The target is the thiamine biosynthesis protein ThiS from Actinobacteria bacterium RBG_13_35_12.

Target sequence, possibly one domain of the protein: MLRIDLKFAGYFRKFIKEEKEYIKISLENPSTVRDILTNFDIDFRKIKVKPIIIVNGHVYSLDYVVKDGDEVILMNMMSGG

Starting nanobody, numbered sequentially along the chain: QVQLQESGGGLVQAGGSLRVSCAASGRTSNLKAMAWFRQAPGKEREFLAAMLRHDLRVYGDSVRGRFTISRDYAKNSVDLQLDGLRPEDTAVYYCAASFRSGNPLSSSDYAYWGQGTQVTVSS

The two are predicted to dock like this:
Amino acid sequence: MLRIDLKFAGYFRKFIKEEKEYIKISLENPSTVRDILTNFDIDFRKIKVKPIIIVNGHVYSLDYVVKDGDEVILMNMMSGG
Amino acid sequence: QVQLQESGGGLVQAGGSLRVSCAASGRTSNLKAMAWFRQAPGKEREFLAAMLRHDLRVYGDSVRGRFTISRDYAKNSVDLQLDGLRPEDTAVYYCAASFRSGNPLSSSDYAYWGQGTQVTVSS
């Protein structure tokens, strides 16, 4: 059983109406962030911003496989330049 | 369409345990989420836990570590194990279901609801 915390930040806050910061998630098997997010009705092909994943202060893609205890933040790339 | 029937509520002493079950019938194959909420008199409906596709489980902060959601494939049910019960856990416990992905914590994202089962925790 893996236990992670997931936060929607920046542009992605519109997919969560609550002011709460983290969603507590338990998984039986390792999963990518992409697979987890299929439960949240997010179509990344239609989104105009570039998503990034922050896990414990480090940047990853949606293909990152979560580990027990991870704090995962989904947000948009702010500094495209 | 889907119909939901809760069971397993009752009276239990503080510190005790109880399991509530939600049986789903009808067109269940495309359900995206099944969740448990509760509502005490005079309070707003509170999210407890949700079972999403691929057995992904989501829990509310107030019940962290005390409640466990599980799926029983033989009974086609989603169960909530309530451990360490306290008098403030006294409420009607509701099962909810949705055919769409969305915010699993929001009661407005669930179109189908059971009638509820009463859980009463005595001091």
């Amino acid at each position: 059983m893996l236990r992670i915390d997931l936060k929607f930040a920046g542009y992605f806050r519109k997919f969560i109406k609550e002011e709460k910061e983290y969603i507590k998630i338990s998984l039986e098997n390792p999963s990518t962030v992409r697979d987890i997010l299929t439960n949240f009705d997010i179509d990344f092909r239609k989104i105009k911003v570039k998503p990034i994943i922050i896990v414990n202060g480090h940047v990853y893609s949606l293909d990152y496989v979560v580990k027990d205890g991870d704090e995962v933040i989904l947000m948009n790339m702010m500094s495209g330049g | 369409q889907v119909q939901l029937q809760e069971s397993g509520g009752g009276l239990v002493q503080a510190g005790g345990s109880l399991r509530v079950s939600c049986a789903a019938s009808g067109r269940t194959s495309n359900l995206k989420a099944m969740a448990w909420f509760r509502q005490a008199p005079g309070k707003e409906r509170e999210f407890l836990a949700a079972m999403l596709r691929h057995d992904l489980r989501v829990y509310g902060d107030s019940v962290r570590g005390r409640f466990t959601i599980s799926r029983d494939y033989a009974k086609n049910s989603v169960d909530l194990q309530l451990d360490g019960l306290r008098p403030e856990d006294t409420a009607v416990y509701y099962c909810a279901a949705s055919f769409r992905s969305g915010n699993p914590l929001s009661s407005s994202d669930y179109a189908y609801w059971g009638q509820g089962t009463q859980v009463t925790v005595s001091s």

All structures and binding effects described here are predicted by computation, and none is a laboratory measurement.

The first step mutates serine 101 to valine and leucine 105 to methionine, both in the binder's CDR3 loop, and computed binding stays about the same. Neither the starting design nor this variant settles into a reliable position on the target, so there are no contacts to compare. The starting design remains the reference, meaning the best design so far, on which the next mutations are made.

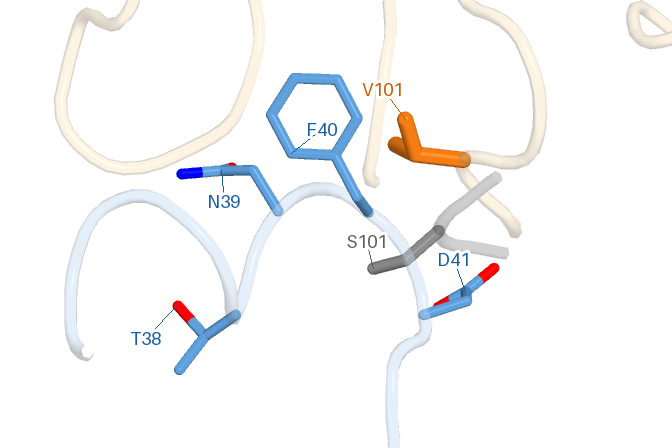
Serine 101 to valine near target Thr38, Asn39, Phe40 and Asp41, with the old side chain in gray, the new one in orange and target residues in blue. These views use one predicted model apiece and draw its polar contacts as dashes; only those that persist from model to model count as bonds in the text.

Next, leucine 52 to glutamate in CDR2 and glycine 102 to asparagine in CDR3 give a poorer predicted binder. One mutation puts a charge in place of a hydrophobic side chain, and the other reduces backbone freedom. With the binding geometry still uncertain, contacts cannot explain the decline, and both are dropped.

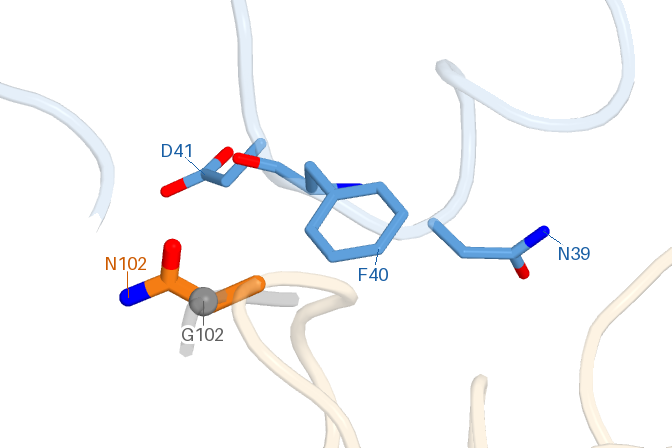
Glycine 102 to asparagine, with target Asn39, Phe40 and Asp41.

Arginine 57 to methionine, in CDR2, is expected to help. The nanobody now has a well-defined position on the target. Its Met57 lies against target Met1 and Ser26, and forms a backbone-to-backbone hydrogen bond with Ser26, which belongs to a strand. Arginine has the same backbone groups, so the gain presumably comes from the side chain: a flexible, uncharged methionine may settle here more easily and let the backbones meet. This design becomes the reference.

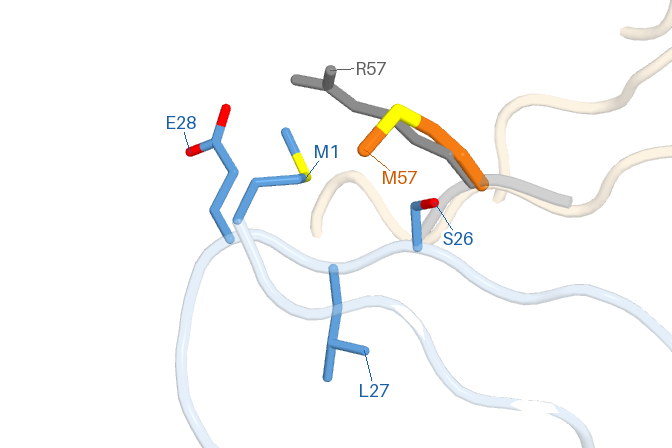
Arginine 57 to methionine, with target Met1, Ser26, Leu27 and Glu28.

With leucine 56 to aspartate in CDR2 and serine 101 to asparagine in CDR3, computed binding goes down sharply. In the reference, the binder's Leu56 rests on target Ile25 and Ile36, while Ser101 only grazes Thr38, Asn39 and Asp41. The variant no longer docks reliably. Aspartate is a likely cause, since shedding water from a charge to place it against isoleucines is costly, but this step does not separate the two mutations. Neither is kept.

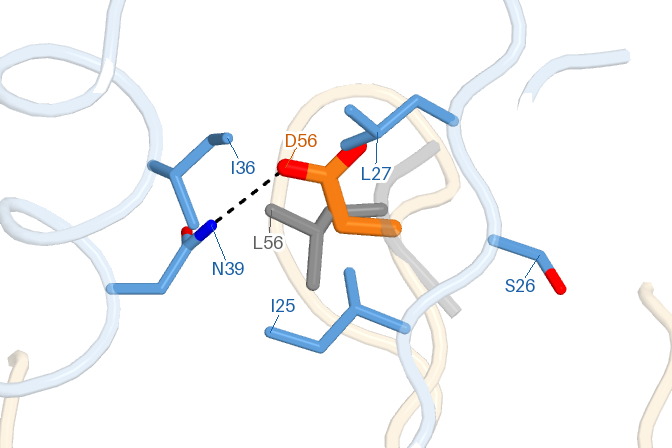
Leucine 56 to aspartate, with target Ile25, Ser26, Leu27, Ile36 and Asn39.

The following step combines tyrosine 59 to serine in CDR2 with leucine 105 to methionine in CDR3, and is computed to be favorable. Binder position 59 keeps its backbone hydrogen bond with target Lys24 despite losing the aromatic ring. Leu105 only brushed target Glu18, Lys20 and Ile23, whereas the longer, more flexible Met105 packs against Ile23. Improved hydrophobic contact is a plausible reason, though the smaller residue at 59 may contribute too. Both mutations enter the reference.

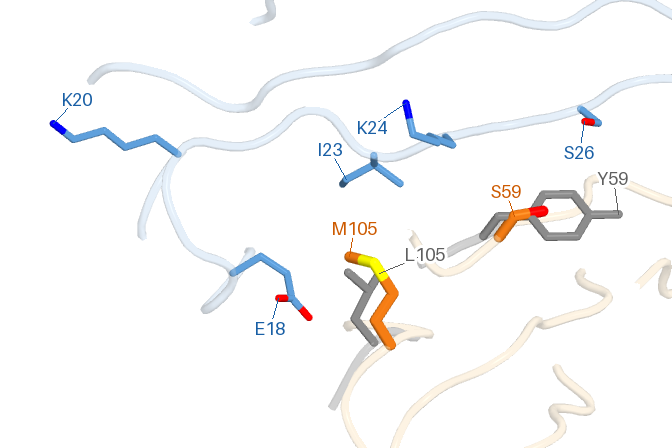
Leucine 105 to methionine and tyrosine 59 to serine, with target Glu18, Lys20, Ile23, Lys24 and Ser26.

Serine 101 to valine, now made on its own, leaves computed binding essentially unchanged. The binder's Ser101 hydrogen-bonds to the backbone of target Thr38 and sits against Asn39 and Asp41. Valine has no hydroxyl and loses that bond, but it packs against Asn39 and Phe40, and its backbone bonds to Asp41. Elsewhere, binder Lys32 gains a salt bridge with target Asp41, while binder Leu56 and Val58 meet target Asn39 and Ile23, respectively. The gains and losses appear to cancel, and the reference keeps serine.

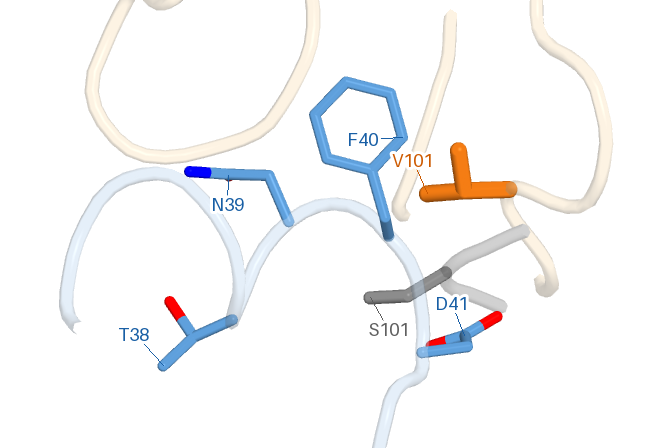
Serine 101 to valine, with target Thr38, Asn39, Phe40 and Asp41.

Aspartate 55 to glycine and leucine 56 to glutamate, neighbors in CDR2, make a much poorer predicted binder. The binder's Asp55 sat close to the like charge of target Glu28, so removing it could have offered some relief. Leu56, however, covered target Ile25, Leu27 and Ile36, and the variant has no dependable placement. As with aspartate earlier, an acid at 56 probably clashes chemically with this nonpolar patch, although the glycine may also loosen the loop. The pair is discarded.

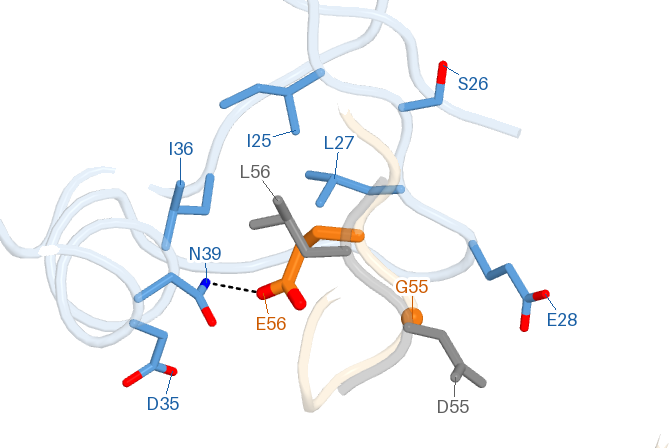
Leucine 56 to glutamate and aspartate 55 to glycine, with target Ile25, Ser26, Leu27, Glu28, Asp35, Ile36 and Asn39.

Computed binding goes up with leucine 56 to valine and serine 101 to lysine. The binder's Val56 is still hydrophobic but shorter, and retains only Leu27 from the target patch that leucine covered. Its neighbors make up some ground, with Met57 reaching target Leu27 and Val58 reaching target Ile23.

In CDR3, Lys101 preserves the hydrogen bond to the backbone of target Thr38 and lies along Thr38, Asn39, Phe40 and Asp41. Lysine offers a long carbon chain for packing and a polar tip, and its positive charge may suit the neighborhood of Asp41, though no salt bridge is seen. The credit cannot be divided between the mutations, and both are carried into the reference.

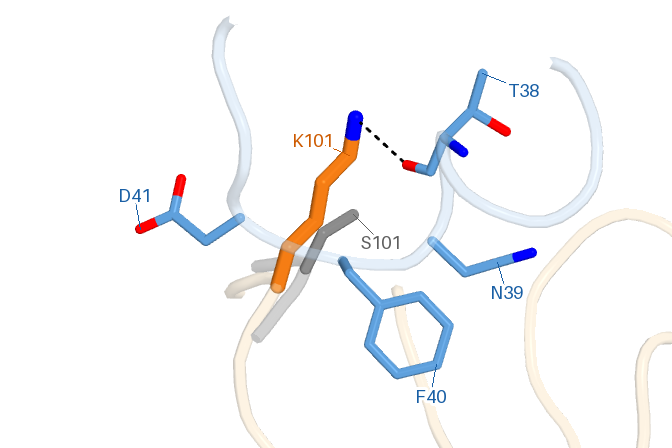
Serine 101 to lysine, with target Thr38, Asn39, Phe40 and Asp41.

Glycine 102 to arginine, in CDR3, is expected to hurt. Like glycine, the arginine makes only glancing contact with target Asn39, Phe40 and Asp41. The difference shows up next door, where the binder's Lys101 gains a backbone hydrogen bond with Asp41 but stops packing against Phe40 and Asp41. Glycine can adopt backbone angles that are difficult for other residues, and may be what lets the loop lay Lys101 on the target. Gly102 stays.

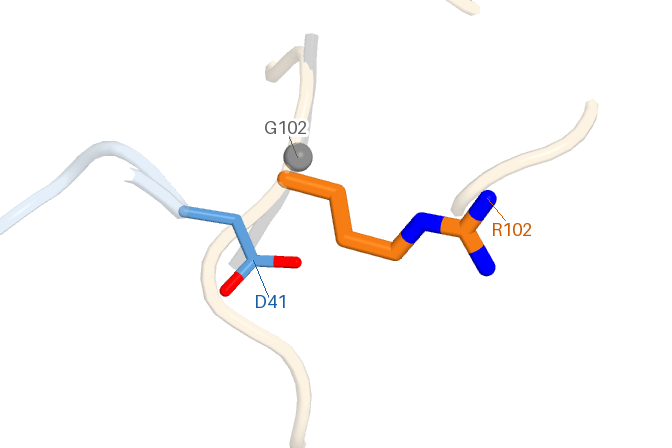
Glycine 102 to arginine, with target Asp41.

Pairing arginine 53 to isoleucine in CDR2 with glycine 102 to arginine is computed to be unfavorable. Binder position 53 hydrogen-bonds to target Asn39 through its backbone, so isoleucine keeps that link. Arg102 again remains at the fringe, and the binder's Lys101 loses its packing on target Phe40. The mutation at 102 could account for the decline by itself, leaving isoleucine's effect unclear. The reference is unchanged.

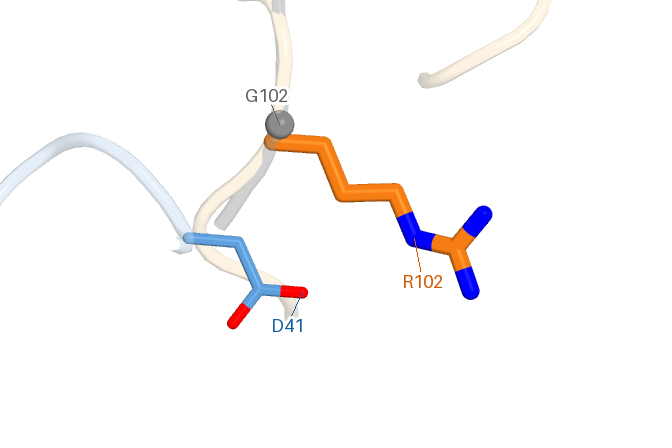
Glycine 102 to arginine, with target Asp41.

Aspartate 55 to asparagine together with glycine 102 to arginine yields a poorer predicted binder. The binder's Asp55 lightly touches target Ser26 and Leu27, and the neutral Asn55 adds only a faint contact with Glu28. Binder Lys101 trades its packing on target Asp41 for a backbone hydrogen bond. Any benefit from removing a negative charge near Glu28 seems too small to offset the disturbance in CDR3, and neither mutation is retained.

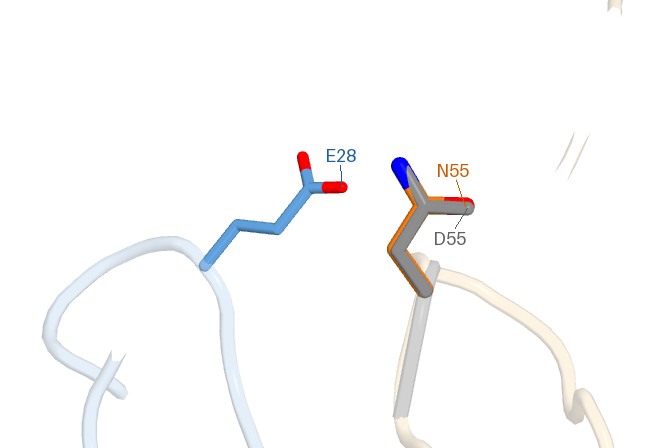
Aspartate 55 to asparagine, with target Glu28.

When aspartate 55 to asparagine is combined with tyrosine 110 to leucine in CDR3, computed binding goes down. Here the binder's Asn55 packs against target Glu28 and hydrogen-bonds to it, a sensible pairing of an amide with an acid. Position 110 has no lasting contact with the target as either residue, yet binder Pro104 comes away from target Phe40. Tyr110 may support the shape of CDR3 from within the nanobody. Both mutations are set aside.

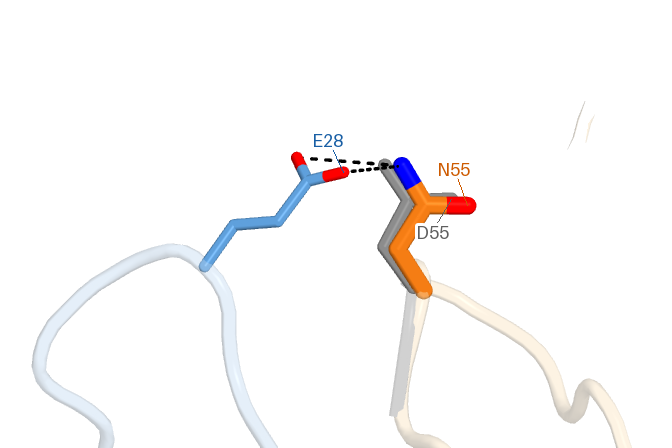
Aspartate 55 to asparagine, with target Glu28.

Threonine 28 to asparagine in CDR1, along with tyrosine 110 to leucine, is expected to hurt. Neither binder position touches the target consistently before or after, so direct contacts do not explain the result. Binder Pro104 again loses its packing on target Phe40. That repetition points toward the shared mutation at 110, although it is never tested alone, and the reference stands.

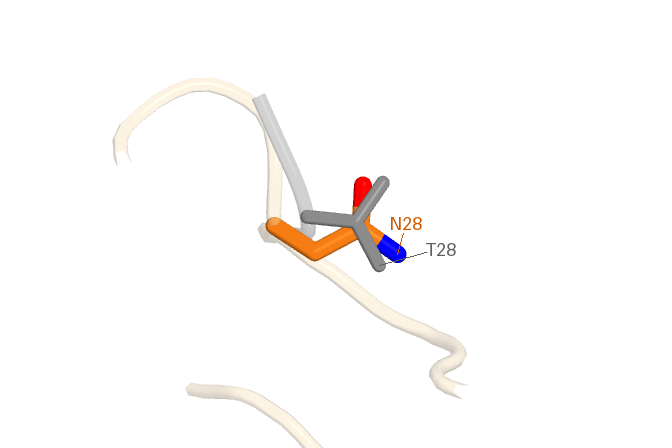
Threonine 28 to asparagine, with no target residue close enough to be drawn.

Arginine 53 to isoleucine plus tyrosine 110 to leucine is computed to be unfavorable. The binder's Ile53 keeps the backbone hydrogen bond to target Asn39 and adds packing against it, but binder Lys101 loses contact with target Phe40. Every variant carrying Leu110 has thus given up some CDR3 packing on Phe40, which suggests that a residue outside the interface can matter by positioning those inside it. The pair is not kept.

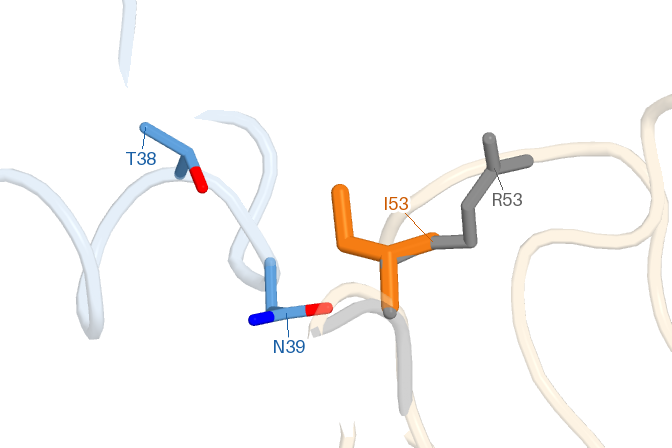
Arginine 53 to isoleucine, with target Thr38 and Asn39.

Valine 58 to leucine, in CDR2, produces a far poorer predicted binder. The binder's Val58 packs against target Ile23, and Leu58 touches both Ile23 and Ile25, so the contacts alone do not explain the drop. Position 58 lies between Met57 and Ser59, whose backbones both bond to the target strand. Valine, branched close to the backbone, favors an extended strand shape, while the larger leucine may crowd the pairing. Added hydrophobic contact does not guarantee a better fit, and Val58 stays.

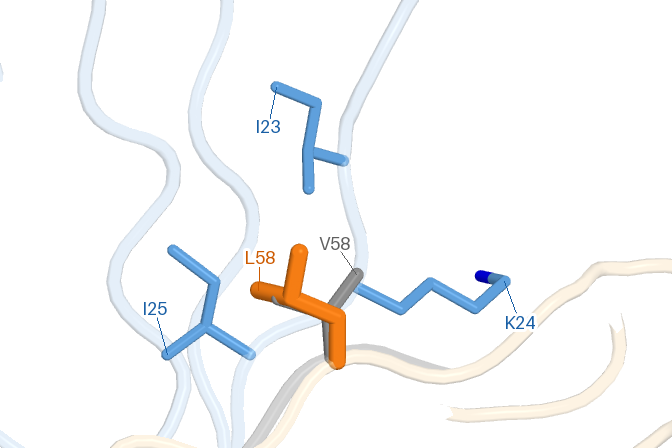
Valine 58 to leucine, with target Ile23, Lys24 and Ile25.

The CDR2 mutations leucine 52 to phenylalanine and serine 59 to valine are expected to hurt considerably. The binder's Phe52 rests on target Asn39 as leucine did, and Val59 keeps the backbone bond with target Lys24. Binder Asp55 and Met105 even gain packing on target Glu28 and Ile16, respectively. However, binder Arg53 loses its backbone hydrogen bond to Asn39. The bulky ring beside it may displace the loop, though valine could share the blame. Neither enters the reference.

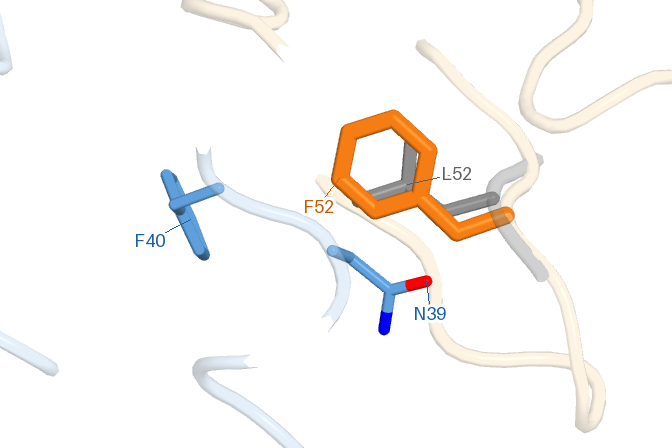
Leucine 52 to phenylalanine, with target Asn39 and Phe40.

With serine 59 to tyrosine and lysine 101 to valine, computed binding goes down steeply. The binder's Tyr59 maintains the backbone bond with target Lys24. Val101 packs against target Asn39 and Phe40, but lacks lysine's hydrogen bond to Thr38 and its packing on Thr38 and Asp41. Contact with target Ile16 also passes from binder Asn103 to Met105. Both mutations undo parts of earlier favorable pairs, so the shorter reach at 101 and the added bulk at 59 may each contribute. They are dropped.

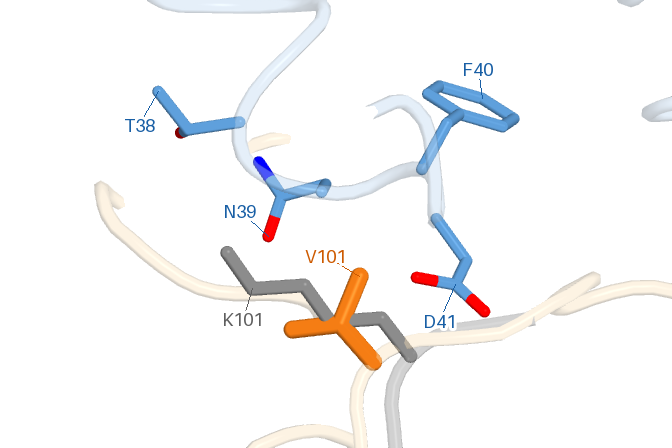
Lysine 101 to valine, with target Thr38, Asn39, Phe40 and Asp41.

The best design overall is the standing reference, which differs from the start by leucine 56 to valine, arginine 57 to methionine, tyrosine 59 to serine, serine 101 to lysine and leucine 105 to methionine. It is a far better predicted binder than the starting nanobody, and its interface is modelled with confidence.

Final sequence: QVQLQESGGGLVQAGGSLRVSCAASGRTSNLKAMAWFRQAPGKEREFLAAMLRHDVMVSGDSVRGRFTISRDYAKNSVDLQLDGLRPEDTAVYYCAASFRKGNPMSSSDYAYWGQGTQVTVSS

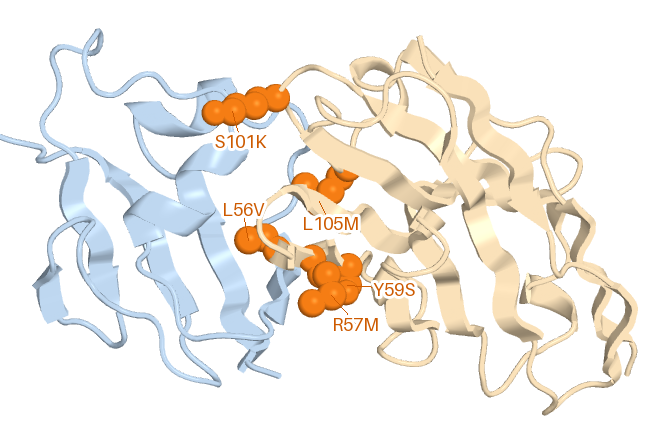
The whole final complex, with the target in pale blue, the binder in pale orange and the side chains that differ from the start as orange spheres.

On this target, the predictions favor a binder that runs CDR2 along the strand from Ile23 to Leu27, with binder positions 57 and 59 making backbone hydrogen bonds to target Ser26 and Lys24. The preferred side chains are uncharged and modest in bulk: a hydrophobic residue at 56 against target Leu27, methionine at 57 across Met1, Ser26 and Leu27, valine at 58 against Ile23, and a small serine at 59. In the final model, the binder's framework residue Asp61 adds a salt bridge with target Lys24, though it is never varied.

The other main contact area spans target Thr38 to Asp41. Here the predictions favor a long side chain with a hydrogen-bonding tip at binder position 101, as lysine provides, with glycine beside it at 102 and Pro104 on target Phe40. Binder Leu52 and the backbone of Arg53 hold target Asn39. Nearby, binder Asn103 meets target Ile16, and a flexible hydrophobic Met105 covers target Lys20 and Ile23.

The clearest things to avoid, each computed to be unfavorable as a lone mutation, are leucine at 58 and arginine at 102, while arginine at 57 fares worse than methionine. Paired mutations also argue, less directly, against an acid at 56, larger residues at 52 and 59, and leucine in place of Tyr110.